Client: This largely helical site mixes exposed hydrophobic side chains with acidic and basic ones, so a binder has to cover greasy surface without stranding charges away from water. It belongs to a CBS domain-containing protein from Pseudomonadota. What chemistry suits it?

The target sequence is: MLVDRVVPIAHKRLATIGYDAPLLKAARLLGGSSDLVVVCGPDGHLKGVITKTDIVRQVGRCQGSTCQIAVSSVMTEDVVICRPTDWLHDVWSIMKERRLKNIPVTDAESRPIGVLNARDALEALMLEVEQEETLLRDYVMCVGYR

The starting minibinder is: QSPDEILLERLQQTPPWKRLDRAFREMIADYREYYGEGSPPLNRAMAEFRRVFREVIELAGINIQ

Modelled complex:
């Protein structure tokens, strides 16, 4: 199963922000329905990501001051990404190893097209379990195991 | 050992049984790591595992206590 099969779901999770936007704008997105915000450059390329943890860490350092710095100053730049042509099982293995809840999905030009959540990946991989379940039931019925 | 116990042991040695058992064990391990012990998604996955194999045993005509 390729990541392409889960792109429609991952696209619904996509939230982007310009790299020079204020951190407070990213905090508002993360306070809403987004778990990861993708930071893009002027040409739409992925430059980094911001999570709730990044926001909390920065606020703790500001100690009563307003965090009006750009998102680019806070973002994580060393980003694990995936592409529609990647095998979903391989991406899931990376997510487990790195303990990642969310991975950006990008096109060949590194433009974000979605955010793959670990739950979505797990649920899609459940289809393989369901297929094996069907094969075992058919085996038992067809060979008359009794 | 009863006739039904012998049949269950034979069923459990079949490739289709082993593949599903492995797939479920891997899924449960992944759910435990991701969602945590005692979490609702993990509990549902574990219940699904038990239910599916119980139903297969019944489908095979094997009667266990």
């Amino acid at each position: 199963m390729l990541v392409d099969r889960v792109v429609p779901i991952a696209h619904k999770r996509l939230a982007t922000i310009g790299y020079d936007a204020p951190l407070l704008k990213a905090a508002r997105l993360l306070g809403g329905s987004s778990d990861l915000v993708v930071v893009c450059g002027p040409d739409g390329h992925l430059k980094g990501v911001i999570t709730k943890t990044d926001i909390v860490r920065q606020v703790g350092r500001c100690q009563g001051s307003t965090c009006q710095i750009a998102v680019s100053s806070v973002m994580t730049e060393d980003v694990v990404i995936c592409r529609p042509t990647d095998w979903l099982h391989d991406v899931w293995s990376i997510m487990k190893e790195r303990r990642l809840k969310n991975i950006p999905v990008t096109d060949a030009e590194s433009r974000p097209i979605g955010v793959l959540n670990a739950r979505d990946a797990l649920e899609a991989l459940m289809l393989e379990v369901e297929q094996e379940e069907t094969l075992l039931r058919d085996y038992v019925m067809c060979v008359g195991y009794r | 050992q009863s006739p039904d116990e012998i049949l269950l042991e034979r069923l459990q040695q079949t490739p289709p049984w082993k593949r599903l058992d492995r797939a479920f064990r891997e899924m449960i391990a992944d759910y435990r790591e991701y969602y945590g012990e005692g979490s609702p998604p993990l509990n549902r996955a574990m219940a699904e595992f038990r239910r599916v194999f119980r139903e297969v045993i019944e489908l095979a005509g094997i009667n266990i206590q």

Consultant: We can compare each mutant with the parent sequence, meaning the best design up to that point. All structures and binding changes here come from a model's prediction of each variant's interface, not from measurement.

Client: What does Asp30Ala + Tyr31Glu do to the binder?

Consultant: Computed binding goes down sharply. In the parent's second helix, Asp30 hydrogen-bonds to target Trp92 and forms a salt bridge with target Lys96, while Tyr31 rests on target Leu122. The mutant has no reliable predicted placement. Alanine cannot make those polar bonds, and glutamate brings charge to a hydrophobic contact, so either could be responsible.

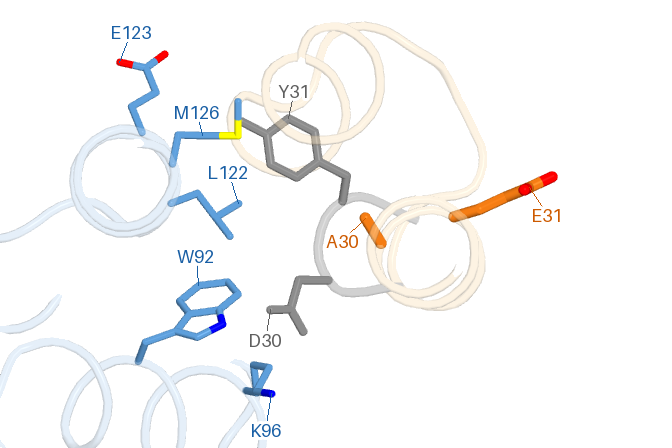
Asp30Ala + Tyr31Glu is overlaid on the parent's pose near target Trp92, Lys96 and Leu122, with old side chains gray, new ones orange and target residues blue. Dashes in these pictures mark polar contacts in a single prediction; some don't hold up in repeat predictions, and the text doesn't count them.

Client: And Leu20Lys + Glu33Gln?

Consultant: That pair is predicted to be neutral, so the parent stays. Leu20, in helix 2, lies against target Glu132, Glu133 and Leu136. Lysine keeps the Leu136 contact and hydrogen-bonds to the target backbone at Val129 and Glu132, but binder Arg19 loses its salt bridge to Glu132. Gains and losses may cancel. Binder position 33 has little contact with the target in either form.

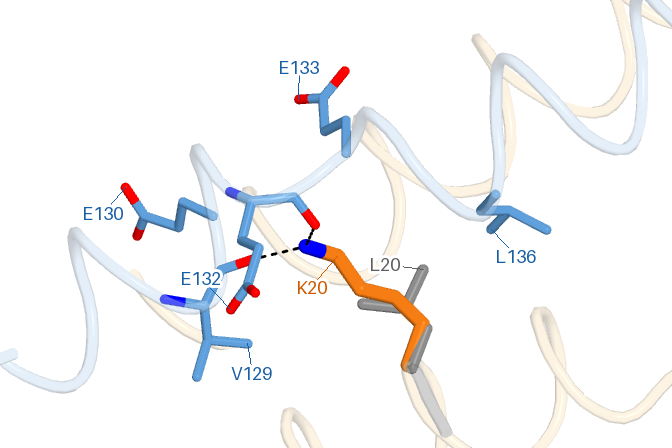
Leu20Lys is shown with target Val129, Glu132, Glu133 and Leu136.

Client: How does Thr14Trp + Asp30Leu fare?

Consultant: The modelled interface deteriorates severely. Binder Thr14 sits in a loop against target Tyr139, where tryptophan may be too bulky, and leucine cannot reproduce the polar bonds of Asp30. The mutant's binding geometry is uncertain, and the two effects cannot be separated.

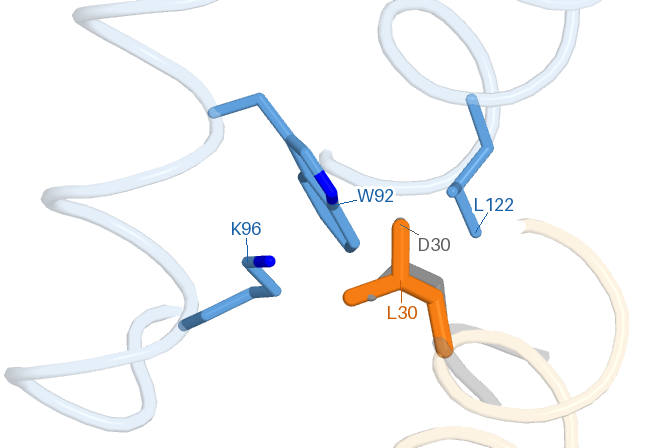
Asp30Leu is overlaid on the parent's pose beside target Trp92, Lys96 and Leu122.

Client: What about Tyr31His alone?

Consultant: It is predicted to be strongly deleterious. The parent's tyrosine covers target Leu122, whereas with histidine no dependable complex emerges. As a single mutation, this shows that position 31 matters in its own right. The smaller, more polar ring is probably a poor cover for leucine.

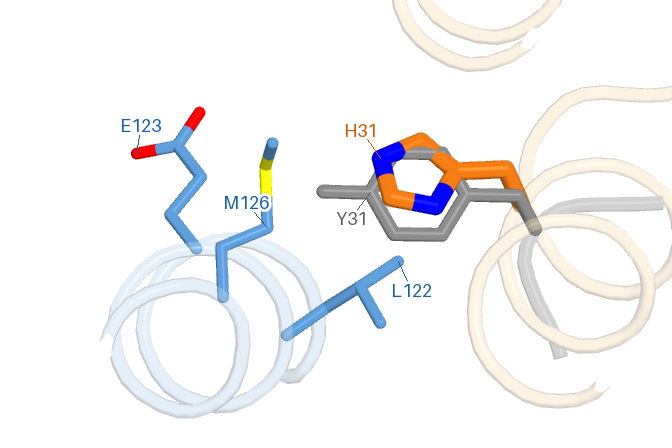
Tyr31His is shown with target Leu122, Glu123 and Met126.

Client: What happens with Glu55Trp?

Consultant: The modelled interaction gets weaker. Glu55, in binder helix 3, forms a salt bridge with target Arg137. Tryptophan still leans against that arginine but offers no opposite charge, and binder Leu59 loses contact with target Val140. The large ring apparently does not repay the lost ion pair.

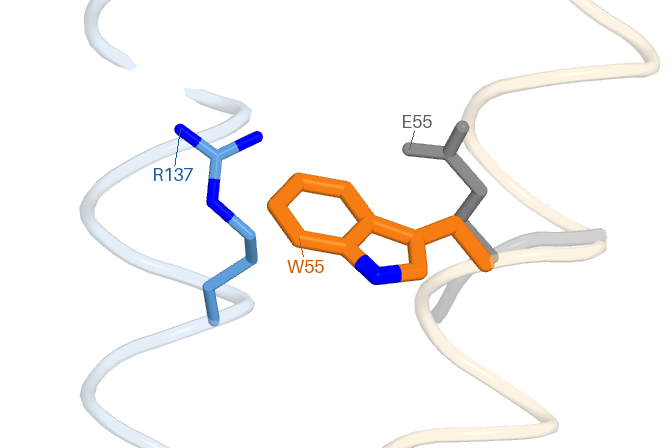
Glu55Trp is shown beside target Arg137.

Client: How about Leu20Gly + Glu48Asp?

Consultant: This pair is expected to hurt badly, and the mutant cannot be placed on the target with any certainty. Glycine removes the side chain that meets target Glu132, Glu133 and Leu136, and it tends to destabilize helices. Aspartate at binder position 48 shortens the side chain but keeps its charge. Glycine is the likelier culprit, though that is an inference.

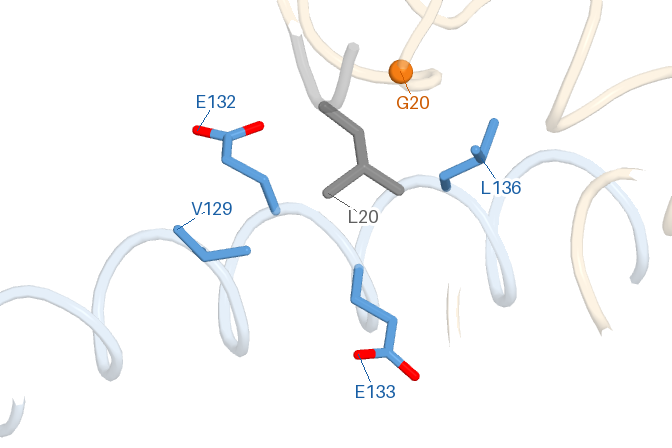
Leu20Gly is overlaid on the parent's pose near target Val129, Glu132, Glu133 and Leu136.

Client: And Glu48Arg?

Consultant: Computed binding goes up, and this mutant becomes the parent sequence. Glu48, in helix 3, holds a negative charge close to target Glu133. Arginine forms a salt bridge there instead and also touches target Glu130. Turning repulsion into attraction is the likely benefit. Helix 2 gains contacts too: binder Ala23 meets target Val129, and binder Met27 reaches target Leu122 and Leu125.

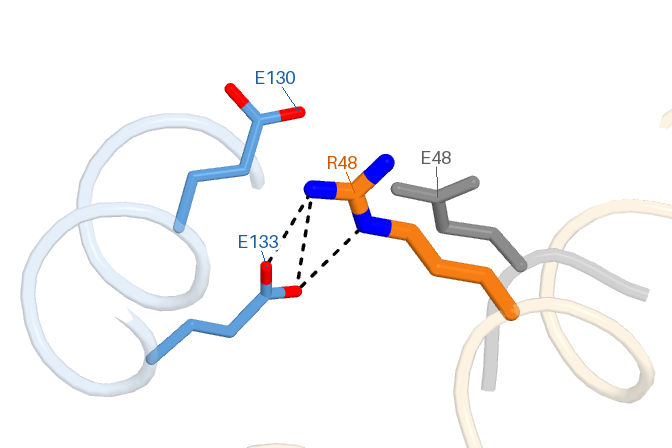
Glu48Arg is shown with target Glu130 and Glu133.

Client: With Arg48 in place, what does Leu20Phe + Tyr35Gln do?

Consultant: The modelled interface deteriorates. Phenylalanine meets the same target residues as leucine, and glutamine, in helix 2, rests against target Arg119, which tyrosine only grazes. However, the newly gained contacts of binder Ala23 and Met27 disappear, and binder Glu55 comes near the like charge of target Glu133. The binder may sit differently, but neither mutation can be singled out.

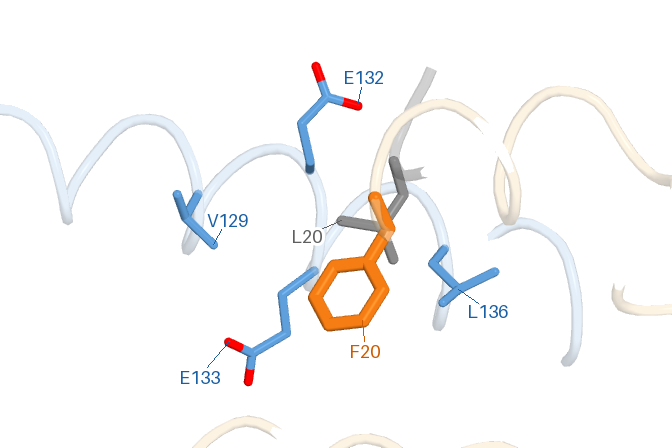
Leu20Phe is shown among target Val129, Glu132, Glu133 and Leu136.

Client: What about Thr14Trp + Met27Leu?

Consultant: Computed binding goes down steeply, leaving no trustworthy arrangement of the complex. In the parent, Met27 stretches from helix 2 across target Leu122, Leu125, Met126 and Val129. Branched leucine may follow that hydrophobic surface less well than flexible methionine, but the tryptophan replacing Thr14 beside target Tyr139 could equally be at fault.

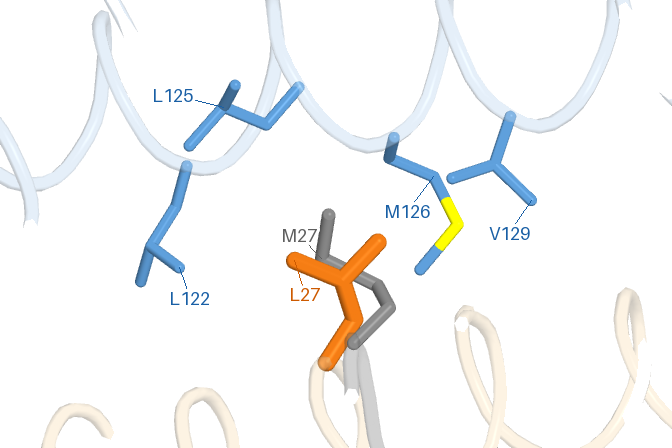
Met27Leu is shown with target Leu122, Leu125, Met126 and Val129.

Client: And Thr14Val + Phe53Leu?

Consultant: Together they are predicted to be highly deleterious. Valine preserves the loop's contact with target Tyr139. In helix 3, Phe53 reaches target Leu136, whereas leucine makes no lasting contact, and binder Leu59 also parts from target Val140. That suggests lost hydrophobic coverage, although a cost from removing threonine's hydroxyl cannot be excluded.

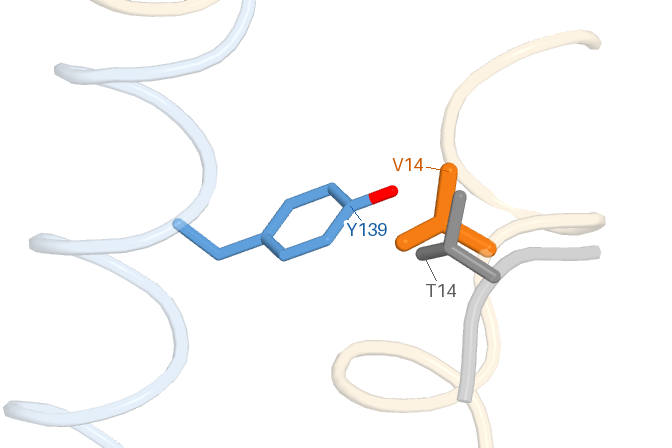
Thr14Val is shown beside target Tyr139.

Client: How does Trp17Val + Val56Trp fare?

Consultant: The modelled interaction gets much weaker. Both positions, in helices 2 and 3 respectively, touch target Leu136 before and after. The new Trp56 also hydrogen-bonds to target Glu133 and reaches target Arg137 and Val140. Yet binder Thr14 and Pro16 leave target Tyr139, and binder Arg19 loses its salt bridge. Moving the bulk between helices seems to gain local contacts at the expense of others.

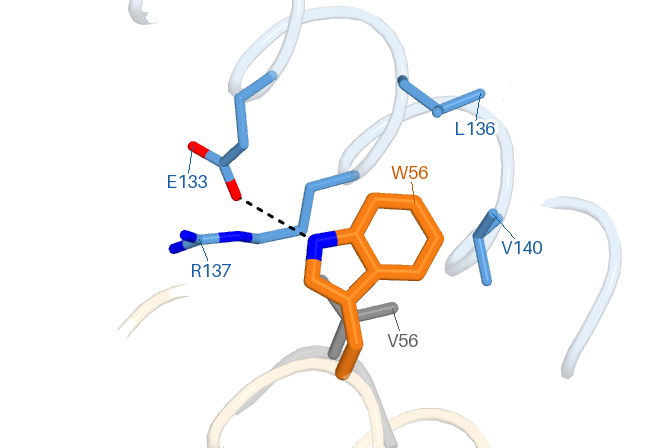
Val56Trp is shown with target Glu133, Leu136, Arg137 and Val140.

Client: What happens with Leu7Ala + Tyr34Glu?

Consultant: The modelled interface improves, so both mutations join Arg48 in the parent sequence. Tyr34, in helix 2, lies against target Ala118, Arg119 and Leu122. Glutamate keeps the Arg119 and Leu122 contacts and adds salt bridges to target Lys101 and Arg119, while binder Tyr35 settles against Arg119. An acid plausibly suits this basic patch better. Position 7, in helix 1, has no persistent target contact in either form, but an indirect contribution remains possible.

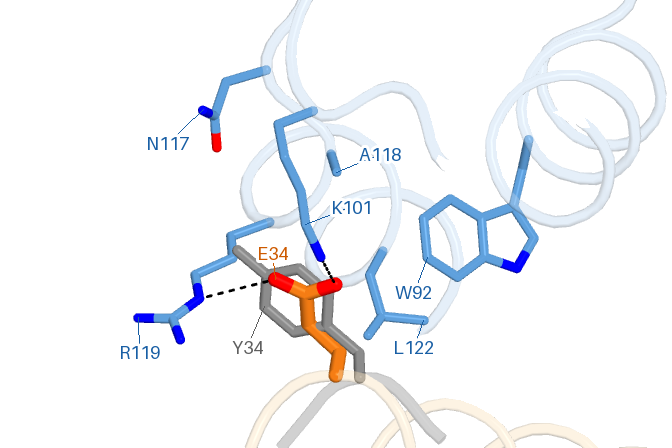
Tyr34Glu is shown with target Lys101, Ala118, Arg119 and Leu122.

Client: And Pro16Ser?

Consultant: It is expected to hurt. At the start of helix 2, proline and serine both touch target Leu136 and Tyr139, so the contacts do not explain the difference. Proline's rigidity may help shape the turn into the helix.

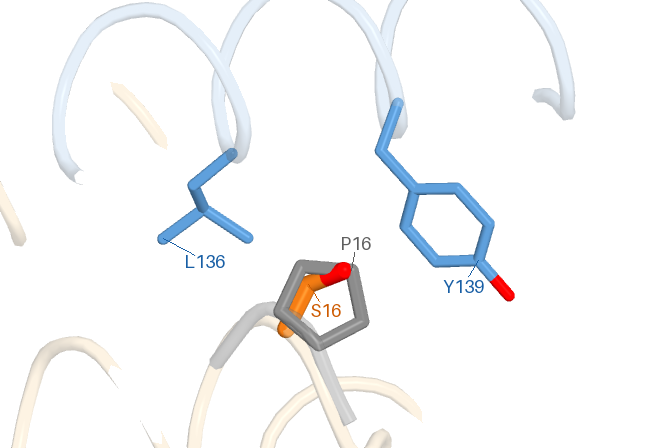
Pro16Ser is shown beside target Leu136 and Tyr139.

Client: What does Tyr35Gln + Glu55Asp do?

Consultant: Computed binding goes down a long way. In this parent, Tyr35 rests on target Arg119 and hydrogen-bonds to target Glu123. Glutamine bonds to Arg119 instead, and binder Glu34 loses its salt bridges to Lys101 and Arg119. Asp55 still pairs with target Arg137, so disruption around Glu34 is the more likely cause, though the mutations are not separated.

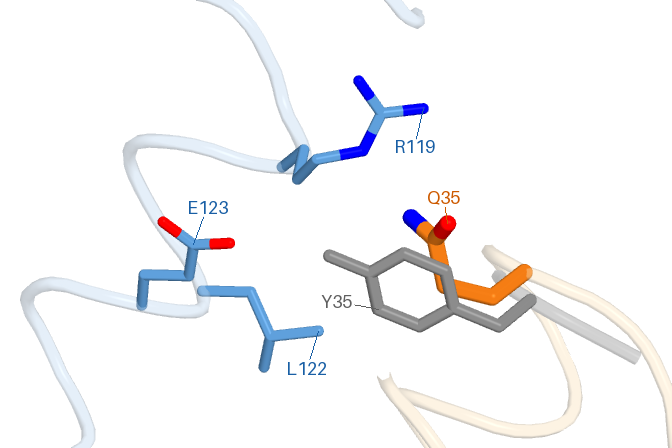
Tyr35Gln is shown with target Arg119, Leu122 and Glu123.

Client: How about Thr14Trp + Asp30Trp?

Consultant: The modelled interaction becomes far weaker, and the binder's position is unresolved. Tryptophan cannot replace the salt bridge from Asp30 to target Lys96, and it may crowd target Trp92 and Leu122. Every mutant carrying Thr14Trp fares poorly, but always alongside another interface mutation, so its own cost is unknown.

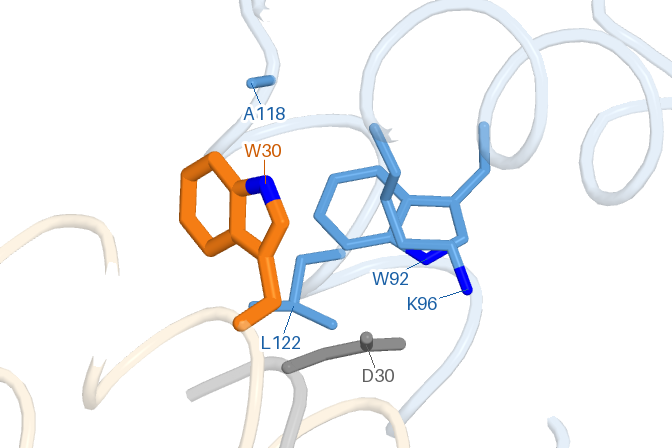
Asp30Trp is shown among target Trp92, Lys96, Ala118 and Leu122.

Client: And Tyr31Asn?

Consultant: This mutation is predicted to be strongly deleterious. Tyrosine covers target Leu122 and Met126, which asparagine only brushes. Binder Asp30 also loses its close packing with target Lys96, and binder Tyr35 its hydrogen bond to target Glu123. As with histidine, a smaller polar side chain seems unable to fill this hydrophobic spot.

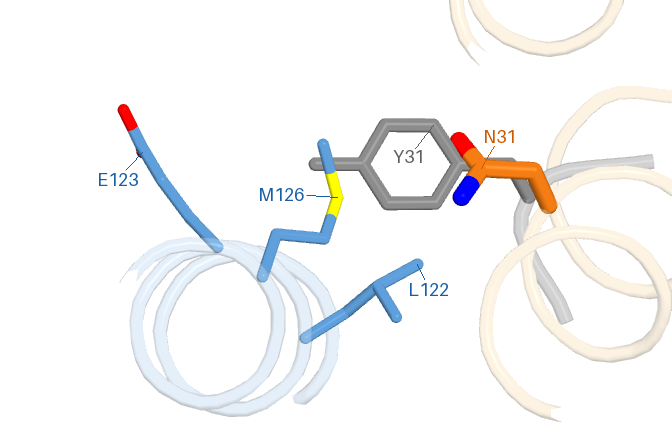
Tyr31Asn is shown with target Leu122, Glu123 and Met126.

Client: What about Asp30Ile + Glu34Asp?

Consultant: The modelled interface deteriorates greatly, with no convincing placement for the mutant. Isoleucine cannot make the parent's polar bonds to target Trp92 and Lys96, and the shorter acid at position 34 may struggle to reach target Lys101 and Arg119. Either or both could account for the loss.

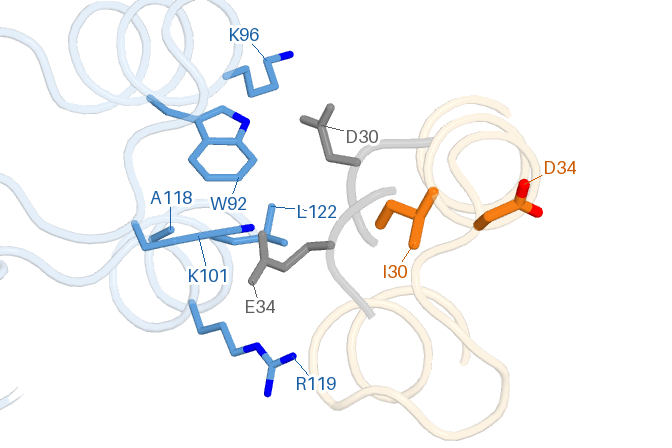
Asp30Ile + Glu34Asp is overlaid on the parent's pose near target Trp92, Lys96, Lys101 and Arg119.

Client: Which design comes out best overall?

Consultant: It is the one carrying Leu7Ala + Tyr34Glu + Glu48Arg. Its computed binding is far better than that of the starting design, and its interface is predicted with confidence.

Its sequence is: QSPDEIALERLQQTPPWKRLDRAFREMIADYREEYGEGSPPLNRAMARFRRVFREVIELAGINIQ

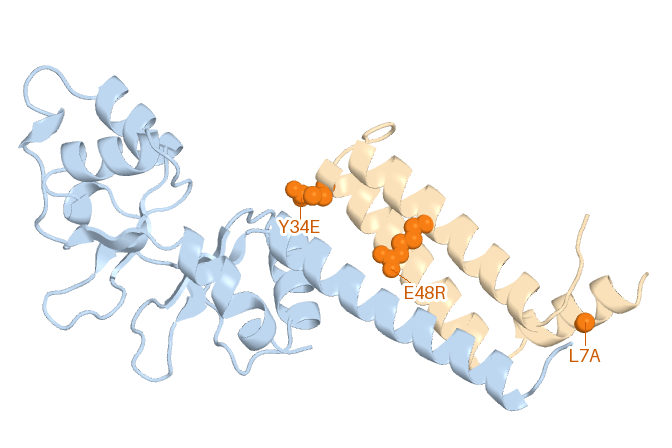
The final complex is shown with the target pale blue, the binder pale orange and the side chains that differ from the start as orange spheres.

Client: So what does this target want from a binder?

Consultant: The predictions favor a hydrophobic strip bordered by matched charges. Binder Met27 and Tyr31 cover the patch around target Leu122 and Met126, where a large aromatic at position 31 has the clearest support. Binder Pro16, Trp17, Leu20, Phe53 and Val56 gather around target Leu136. Proline is preferred to serine at position 16, while position 20 appears to tolerate lysine's long chain.

Along the border, the predictions favor arginine at binder position 48, facing target Glu130 and Glu133. They favor acids opposite the target's basic residues: Asp30 for Lys96 and nearby Trp92, Glu34 for Lys101 and Arg119, and Glu55 for Arg137. Binder Tyr35 adds a hydrogen bond to target Glu123. Single mutations support the choices at 48 and 55, whereas those at 30, 34 and 35 rest on paired ones.

They disfavor an acid facing target Glu133, small polar residues at position 31, and hydrophobic replacements for salt-bridging acids. More tentatively, they argue against glycine at position 20, a smaller side chain at 53, and bulk that wins local contacts while displacing others.